# Reading an antibody interface with an acyl carrier protein

The target is an acyl carrier protein from Streptomycetaceae, possibly one domain of a larger chain. Its site is a mostly helical surface where acidic side chains lie beside hydrophobic ones.

Target sequence: MTEQQLTAYLVEFIADILDLPPGEVGTDVPLEYLGVDSATALVLVTCLSEYLRREVRPVEVFDHPSVQELAEHLAGPVSEGAGAA

The binder is an antibody Fv, starting from: VH: QVQLVQSGAEVKKPGSSVKVSCKTSGGSLWDLIKNWVRQAPGQGPEWMGRVFLLIGKTNYAQKFQGRITITADKSTSTAYMELSSLTSEDTAIYYCAREVYEYYGRTLDYWGQGTLVTVSS VL: QSVLTQPPSASGTPGQRVTISCSGSSSNIGNYGVNWYQHLPGTAPKLLMSSDNERASGVPARFSGSKSGTSASLAISGLRSEDEADYYCASFQDGSRGFVFGGGTKLTVL

A model of the two together, with the target as the first chain:
């Protein structure tokens, strides 16, 4: 999955969960500003794990707390994609 | 292969309710989102609503607000759609379908076989 | 009626190319991909095209799709008698978080 593909997926997922227009999902703002609380974040990691066919852990969302940061992280070959570039 | 199997045909009286089930089988992925679409005789398909199986979150078409309830049992990969206060205008084939996110847009990629609901006085 | 507009019918002879149009708005086709379905009596709808022009698995290359702005088109080249069916376009709809459909096009192969 490319970073661009993951960004699009995260925007659409967040828009669905929070009933927002996708254009209102800012990719560079903290997820909690969008309304993603810890319960929603757990749903996000569960759905991402199914979508990517690999384990995504809650710590990966907490450590990369925006759509942009999370997509960059997940596009890497491991959970710390920024270090693997 | 992914297969959506729906409950059988039903004949209902006006004013009653119907509950249609949709179970996903085959395939290696959990279903995330199930949609319900109906098609009445001589008309195009009409979207009714959707549910996220994992959390039970729903979105309903405005036309069905107050009459429709969609629920999920993630342990069996089964969605249910209940439509109340039936009239003859609700006579249709009711389909469930799996929603997937594409790179650009959304798709209903696999559909159930359909459930005929006939509402007759 | 239907949110997306399709011609109610289309026809062609074997070997010809036929196109089926679908017109929507910025809140559906304009912002999201268009999907196309083939529907044969007594069966569930079958996905033909997703994301405007991506053929579903097992769909022959003679089926193709395109989109321009808020309009989309399904083209069937080398028309065959087994292509006789109803064809529906669909798209995701902003606001409702659901799908909108065309009224369908009945394709007759003469």
């Amino acid at each position: 999955m490319t970073e661009q593909q993951l960004t699009a997926y995260l925007v659409e997922f967040i828009a669905d969960i929070l009933d927002l227009p996708p254009g209102e999902v800012g990719t560079d703002v903290p997820l909690e500003y969008l309304g993603v609380d810890s319960a929603t974040a757990l749903v996000l990691v569960t759905c991402l794990s199914e979508y990517l066919r690999r384990e995504v852990r809650p710590v990966e969302v907490f450590d990369h707390p925006s759509v942009q940061e999370l997509a960059e992280h997940l596009a890497g070959p491991v959970s710390e994609g920024a270090g693997a570039a | 292969q992914v297969q959506l199997v729906q409950s059988g045909a039903e004949v209902k009286k006006p004013g009653s309710s119907v509950k249609v089930s949709c179970k996903t089988s085959g395939g290696s992925l959990w279903d995330l989102i199930k949609n319900w679409v109906r098609q009445a005789p001589g008309q195009g398909p009409e979207w009714m609503g959707r549910v996220f199986l994992l959390i039970g979150k729903t979105n309903y078409a405005q036309k069905f607000q107050g009459r429709i309830t969609i629920t999920a049992d993630k342990s069996t990969s089964t969605a249910y759609m209940e439509l109340s206060s039936l009239t003859s205008e609700d006579t249709a084939i009711y389909y469930c379908a799996r929603e997937v996110y594409e790179y650009y847009g959304r798709t209903l990629d696999y559909w159930g076989q359909g459930t005929l609901v006939t509402v007759s006085s | 009626q239907s949110v997306l507009t399709q011609p109610p019918s289309a026809s062609g002879t074997p070997g010809q190319r036929v196109t089926i149009s679908c017109s929507g708005s910025s809140s559906n086709i304009g912002n999201y991909g268009v999907n196309w379905y083939q529907h044969l009596p007594g069966t569930a709808p079958k996905l033909l095209m997703s994301s405007d022009n991506e053929r579903a698995s097992g769909v022959p290359a003679r089926f193709s799709g395109s989109k321009s702005g808020t309009s989309a088109s399904l083209a069937i080249s080398g028309l065959r008698s087994e292509d006789e069916a109803d064809y529906y376009c669909a798209s995701f709809q902003d606001g409702s978080r659901g799908f909108v459909f065309g009224g369908g096009t009945k394709l007759t192969v003469l």

Binder residues are marked HC (heavy chain) or LC (light chain) and numbered sequentially along each chain; unmarked residues belong to the target. However plausible they look, all structures and binding effects here are computed, not measured.

At the outset, HC R50, HC R106 and LC R97 form salt bridges with target D16, the last two also with E12, while HC K57 pairs with D19. HC Y101 rests against Y9, F13 and D16, and HC F52 and HC I55 cover I17. Each variant is made from, and compared with, the best design so far.

## HC S28P, HC D31S and HC E102L

Is binding to the target preserved in this variant?

Prediction: Preserved and improved, so all three swaps carry forward.

In CDR-H1, HC P28 gives up serine's hydrogen bond to R53 and grazes E50, while HC 31 has no steady contact either way. HC L102, in CDR-H3, now brushes Y9 and Y51. The pose shifts: HC R98 gains a salt bridge to E50, and HC W30 stops packing there. Shedding two negative charges may suit this acidic target, but no single swap can claim the gain.

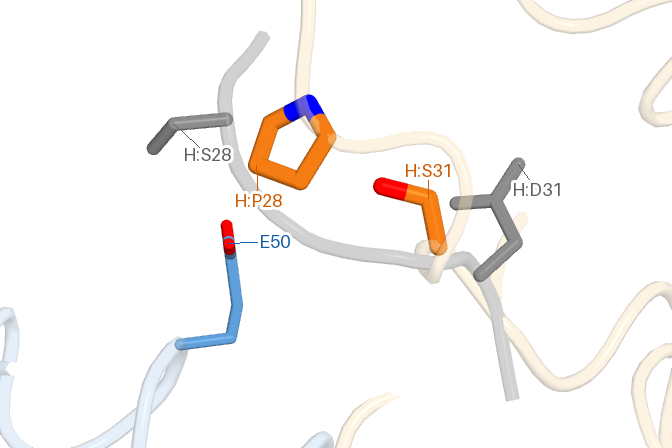
HC S28P and HC D31S near target E50, with the old binder laid onto the new pose; old side chains are gray, new ones orange and target residues blue. Only one of the repeated predictions is pictured each time, with dashes for its possible hydrogen bonds; the text counts only contacts that most of the models share.

## HC K57Y

How does HC K57Y affect recognition of the target?

Prediction: Recognition suffers badly.

This CDR-H2 lysine lies against I17 and forms a salt bridge with D19. Tyrosine cannot supply that charge, which may explain the loss, though the variant yields no reliable pose to inspect.

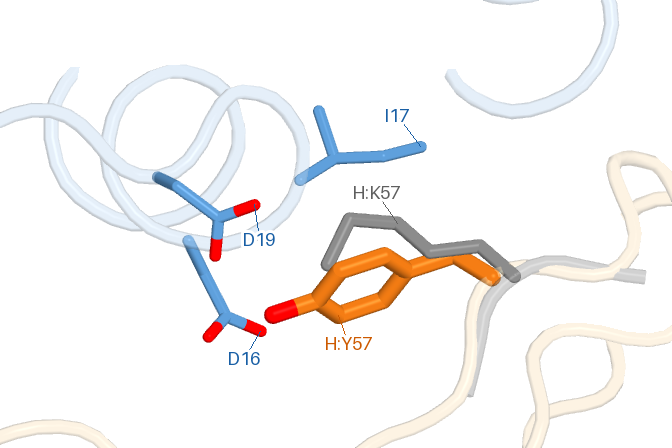
HC K57Y laid onto the earlier pose, beside target D16, I17 and D19.

## LC R97P

Is binding diminished in the LC R97P variant?

Prediction: Yes, diminished.

The CDR-L3 arginine pairs with both D16 and D19, whereas proline keeps no steady contact. HC K57 also slips off I17. A new hydrogen bond from HC S31 to E50 apparently cannot repay the lost salt bridges.

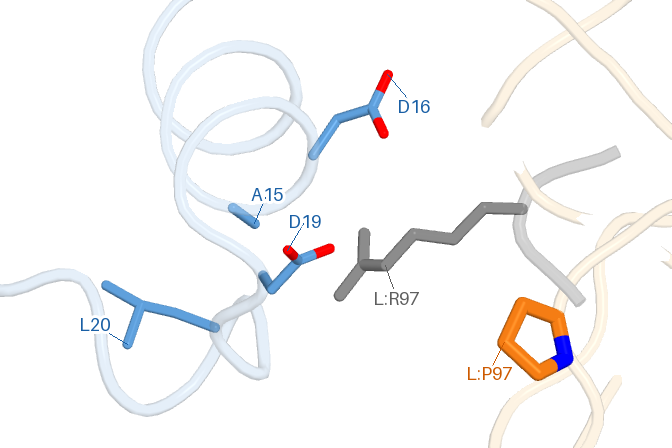
LC R97P with target A15, D16, D19 and L20.

## HC K34I and HC L102E

What's the binding outcome of this pair?

Prediction: A reduction.

HC 34, in CDR-H1, stays off the target, and HC E102 skims Y9 and Y51 as leucine does. HC N59 even gains a hydrogen bond to D19. The contacts don't explain the decline, although both swaps make the binder more negative against an acidic partner.

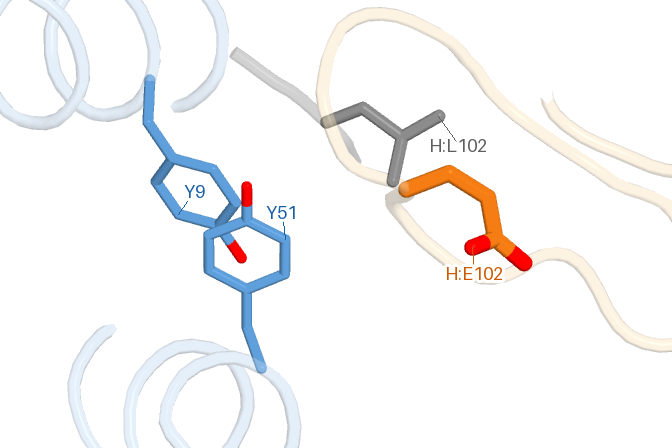
HC L102E with target Y9 and Y51.

## HC L29S

Would HC L29S hurt the binder's grip?

Prediction: No, it would improve it, and the swap is kept.

Neither leucine nor serine holds a steady target contact here. A small polar residue may let CDR-H1 settle more favorably, but that is conjecture.

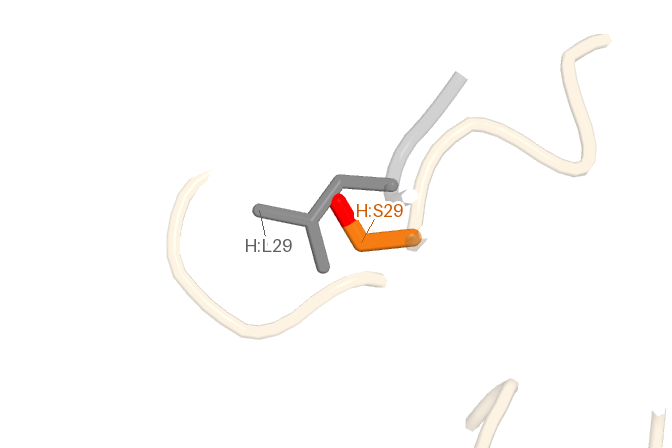
HC L29S, with no target residue close enough to draw.

## HC Y101W and LC R97H

Is binding preserved with these two swaps?

Prediction: No, it's greatly reduced.

In CDR-H3, tryptophan keeps tyrosine's packing against Y9, E12, F13 and D16, but loses C47 and the hydrogen bond to D16. Histidine abandons arginine's salt bridge to D16 and hydrogen bond to the L20 backbone. HC R106 also stops packing against D16, though LC Y32 gains a hydrogen bond to E12. Thinning the network around D16 is a likely cost.

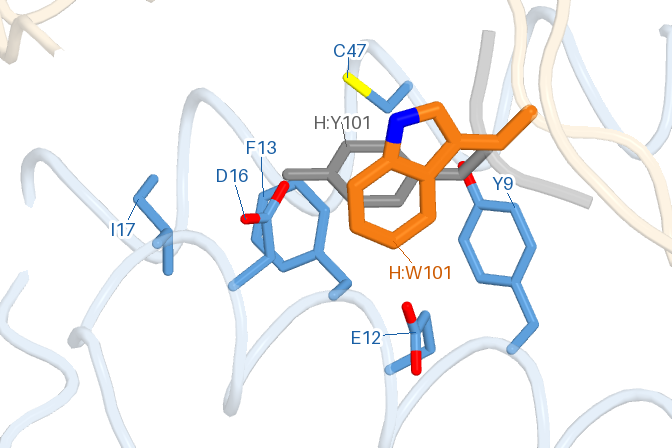
HC Y101W among target Y9, E12, F13, D16, I17 and C47.

## HC V100E

What does HC V100E do to recognition?

Prediction: Recognition suffers severely.

Neither side chain steadily touches the target, yet the pose moves. HC L54 leaves V43, HC I55 leaves A39, and HC R98 loses its salt bridge to E50. Perhaps valine supports the shape of CDR-H3 in a way charged glutamate cannot.

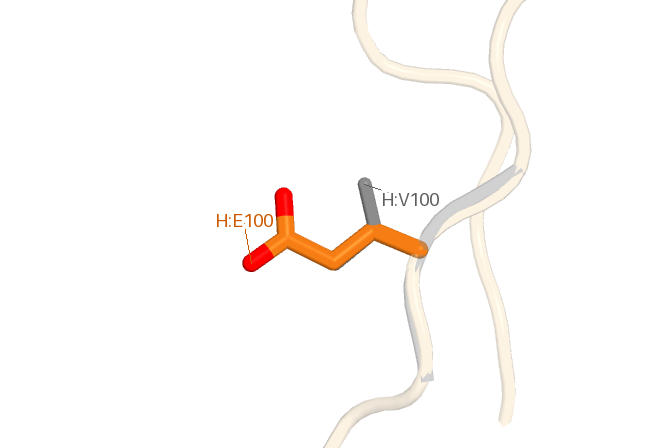
HC V100E, with the old binder laid onto the new pose and no target residue close enough to draw.

## HC W30I and HC L32S

Is binding diminished by these CDR-H1 swaps?

Prediction: No, it is essentially undiminished, but the best design so far stays.

HC 32 loses its packing against T46 and C47, and LC R97 its hydrogen bond to the L20 backbone. Meanwhile HC I30, replacing a tryptophan that only grazes E50, settles against T46, as does HC S31. The gains and losses seem to cancel.

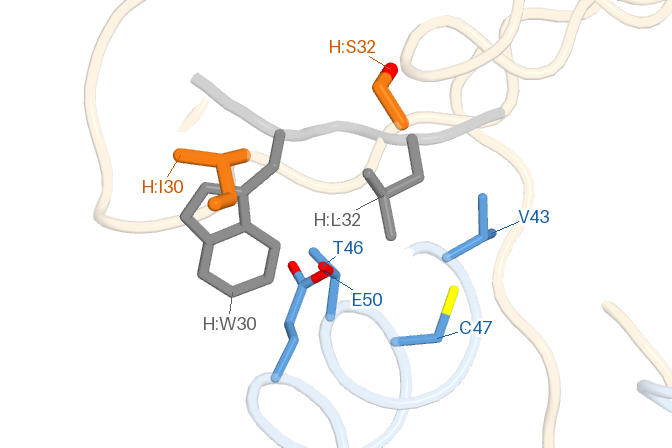
HC W30I and HC L32S with target V43, T46, C47 and E50.

## HC R50Y, HC R98L and LC R97K

What's the binding outcome of replacing these three arginines?

Prediction: A large reduction.

Beforehand, HC R50 in CDR-H2 and LC R97 pair with D16, and HC R98 in CDR-H3 pairs with E50. Only the lysine retains a positive charge, with shorter reach. No dependable pose emerges, so weakened charge pairing is an inference.

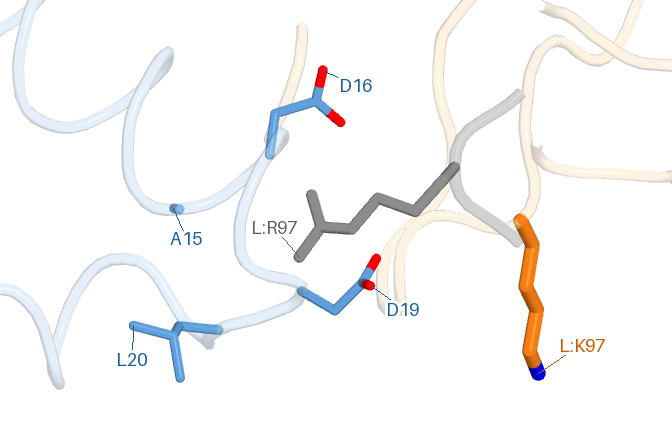
LC R97K laid onto the earlier pose, near target A15, D16, D19 and L20.

## HC L102F

Would HC L102F hurt the binder's grip?

Prediction: Yes, it would weaken binding.

Phenylalanine packs against Y51, where leucine merely brushes Y9 and Y51. The contacts leave the loss unexplained: closer packing need not mean a better design.

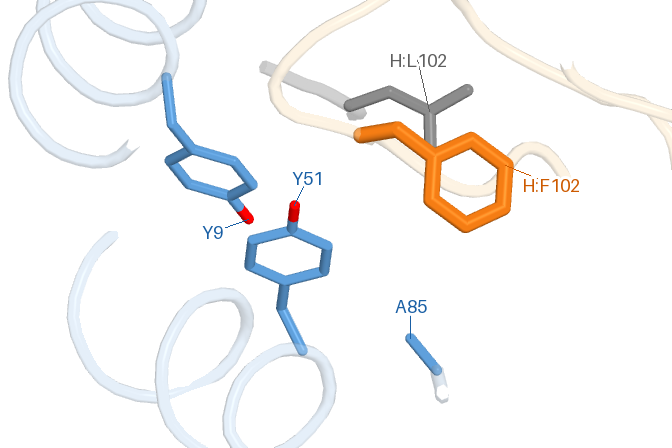
HC L102F with target Y9, Y51 and A85.

## HC L32M and HC E99S

Is binding preserved in this variant?

Prediction: No, it's sharply reduced.

HC L32 rests on T46 and C47, while HC E99, in CDR-H3, sits near the like-charged D16. Removing that repulsion sounds helpful, yet the variant has no trustworthy pose. Glutamate might organize nearby arginines, or flexible methionine might fit poorly; we cannot separate the two.

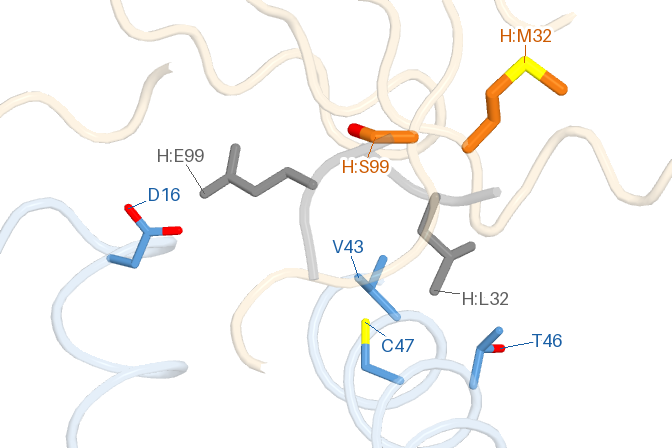
HC L32M and HC E99S with target D16, V43, T46 and C47.

## HC Y101R, HC R106H and LC Y32R

How do these swaps affect recognition?

Prediction: Recognition suffers greatly.

HC R101 still lies against Y9, E12 and F13, but loses D16 and C47. HC H106, also in CDR-H3, trades salt bridges with E12 and D16 for a glancing touch on D16. In CDR-L1, LC R32 turns a faint E12 contact into a salt bridge, apparently too little compensation. Where a charge sits seems to matter.

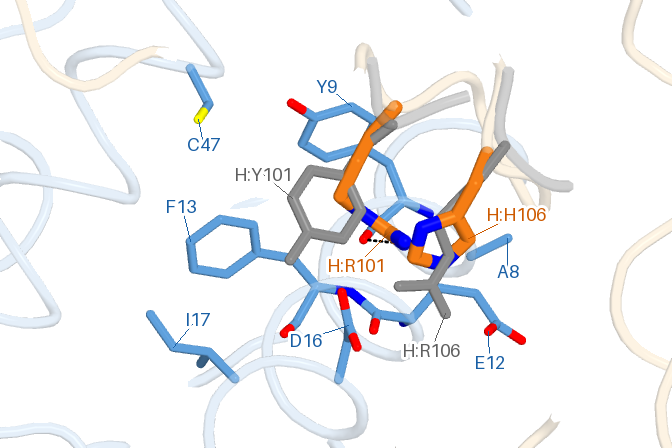
HC Y101R and HC R106H among target A8, Y9, E12, F13, D16, I17 and C47.

## HC W30I, HC F52L and HC Y103E

Is binding diminished in this variant?

Prediction: Yes, heavily diminished.

HC I30 makes no steady contact, and HC L52, in CDR-H2, exchanges packing on I17 for slight touches on F13 and D16. In CDR-H3, HC E103 loses tyrosine's packing on Q5 and backbone hydrogen bond with Y51. The pose shifts, breaking contacts with A39, V43 and E50 despite gains at D16 and D19. Smaller side chains may leave this surface poorly covered.

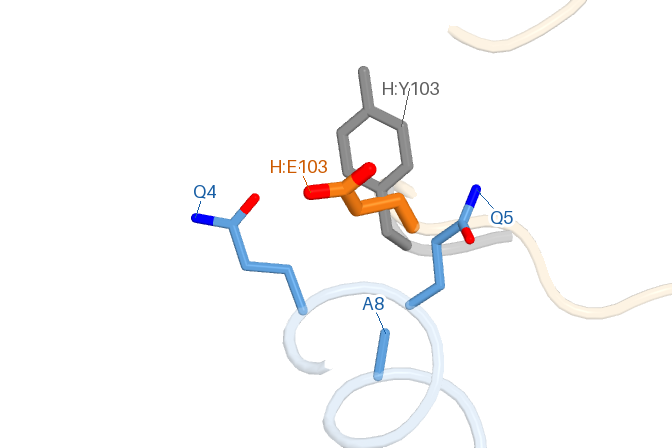
HC Y103E near target Q4, Q5 and A8, with the old binder laid onto the new pose.

## HC K34I and HC L54V

What's the binding outcome of this pair?

Prediction: A large improvement, and both swaps carry forward.

HC 34 remains off the target, while the shorter HC V54, in CDR-H2, gives up leucine's packing on V43 and T46. HC I55 leaves A39 and HC Y101 leaves E12. In return, HC P28 packs against T46 and E50, and HC W30 reaches A39. Valine may make room for CDR-H1, but HC K34I also appears in an earlier losing pair, and neither swap is tested alone.

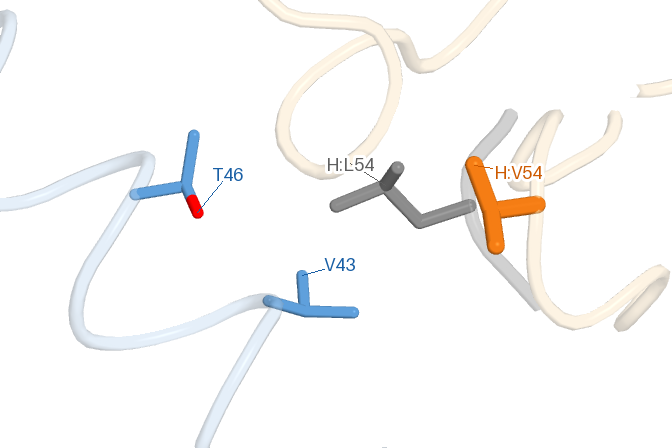
HC L54V with target V43 and T46.

## HC Y103Q and LC F92P

Would these swaps hurt the binder's grip?

Prediction: Yes, they would weaken binding considerably.

Glutamine keeps Q5 but loses M1 and the backbone hydrogen bond with Y51. Proline, in CDR-L3, loses a faint D16 contact. HC Y101, HC L102 and HC R106 all shed packing too, suggesting that CDR-H3 sits less snugly.

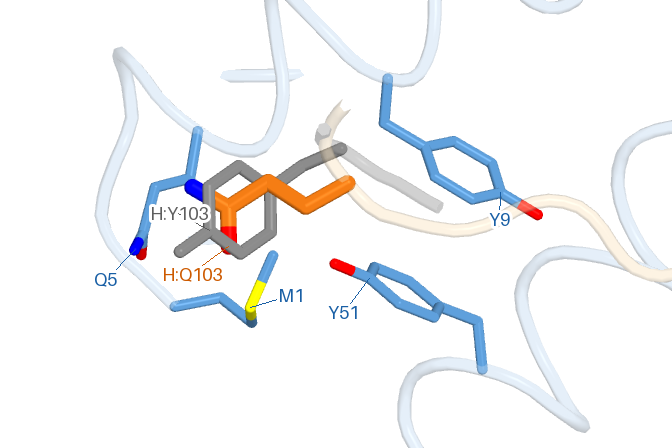
HC Y103Q with target M1, Q5, Y9 and Y51.

## HC L102E, LC Y32L and LC D52N

Is binding preserved in this variant?

Prediction: No, it's much reduced.

HC 102 still packs against Y51, LC 32 still grazes E12, and LC 52, in CDR-L2, stays off the target. These contacts offer no explanation, although glutamate at HC 102 again accompanies a loss.

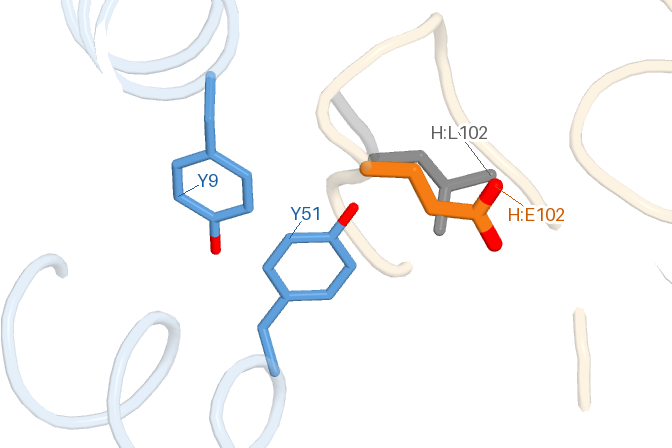
HC L102E with target Y9 and Y51.

## HC P28D, HC K57R and HC L102Y

What happens to recognition with these swaps?

Prediction: Recognition suffers markedly.

HC D28 keeps T46 but leaves E50, plausibly through repulsion. HC R57 retains I17 and hydrogen-bonds to its backbone, yet loses the D19 salt bridge. HC Y102 only skims Y51. HC N59 also releases D19, and HC Y101 releases C47. Preserving a charge does not guarantee preserving its partner.

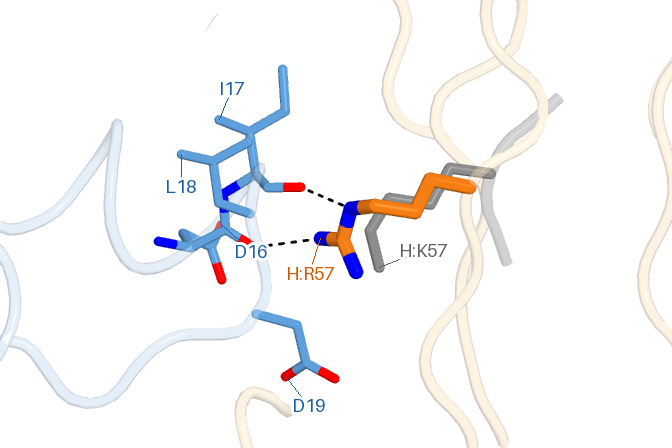
HC K57R with target D16, I17, L18 and D19.

## HC W30R and HC F52Y

Is binding diminished by this pair?

Prediction: Yes, diminished.

Arginine retains tryptophan's contacts with L42, V43 and T46 but loses A39. Tyrosine keeps I17, adds V43 and hydrogen-bonds to D16. Despite further gains nearby, HC I55 leaves V43, and HC P28 and HC R98 both lose E50. Those losses, or a charge on a hydrophobic patch, may outweigh the additions.

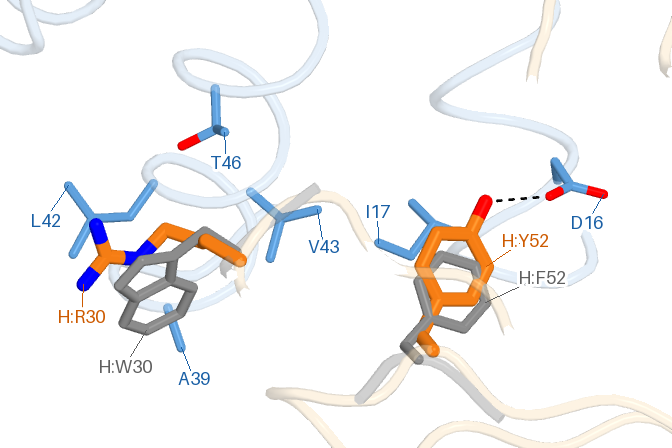
HC W30R and HC F52Y with target D16, I17, A39, L42, V43 and T46.

## What this target wants

The best design overall combines HC S28P, HC L29S, HC D31S, HC K34I, HC L54V and HC E102L. It has a confidently modelled interface and is predicted to bind far better than the start.

Final sequence: VH: QVQLVQSGAEVKKPGSSVKVSCKTSGGPSWSLIINWVRQAPGQGPEWMGRVFLVIGKTNYAQKFQGRITITADKSTSTAYMELSSLTSEDTAIYYCAREVYLYYGRTLDYWGQGTLVTVSS VL: QSVLTQPPSASGTPGQRVTISCSGSSSNIGNYGVNWYQHLPGTAPKLLMSSDNERASGVPARFSGSKSGTSASLAISGLRSEDEADYYCASFQDGSRGFVFGGGTKLTVL

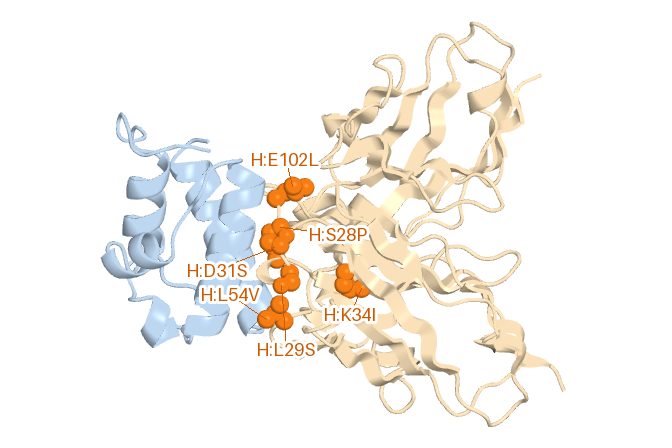
The final complex, with the target pale blue, the binder pale orange and side chains that differ from the start as orange spheres.

The predictions favor well-placed positive charges: HC R50 and HC R106 at D16, HC R106 also at E12, HC K57 and LC R97 at D19, and HC R98 at E50. Only HC K57 and LC R97 are tested alone among these.

They also favor aromatic and hydrophobic cover. HC Y101 spans Y9, F13 and C47 while hydrogen-bonding to D16, and HC Y103 covers M1 and Q5. HC F52 and HC I55 meet I17, HC L102 meets Y51, and HC W30 lies across A39, L42, V43 and T46. Compact residues at HC 28, 29, 31 and 54 accompany the gains.

The predictions disfavor stripping those salt bridges, adding acids to CDR-H3, and enlarging HC L102 to an aromatic. They also caution against trusting contacts alone, since HC 29 and HC 100 change the outcome without steadily touching the target.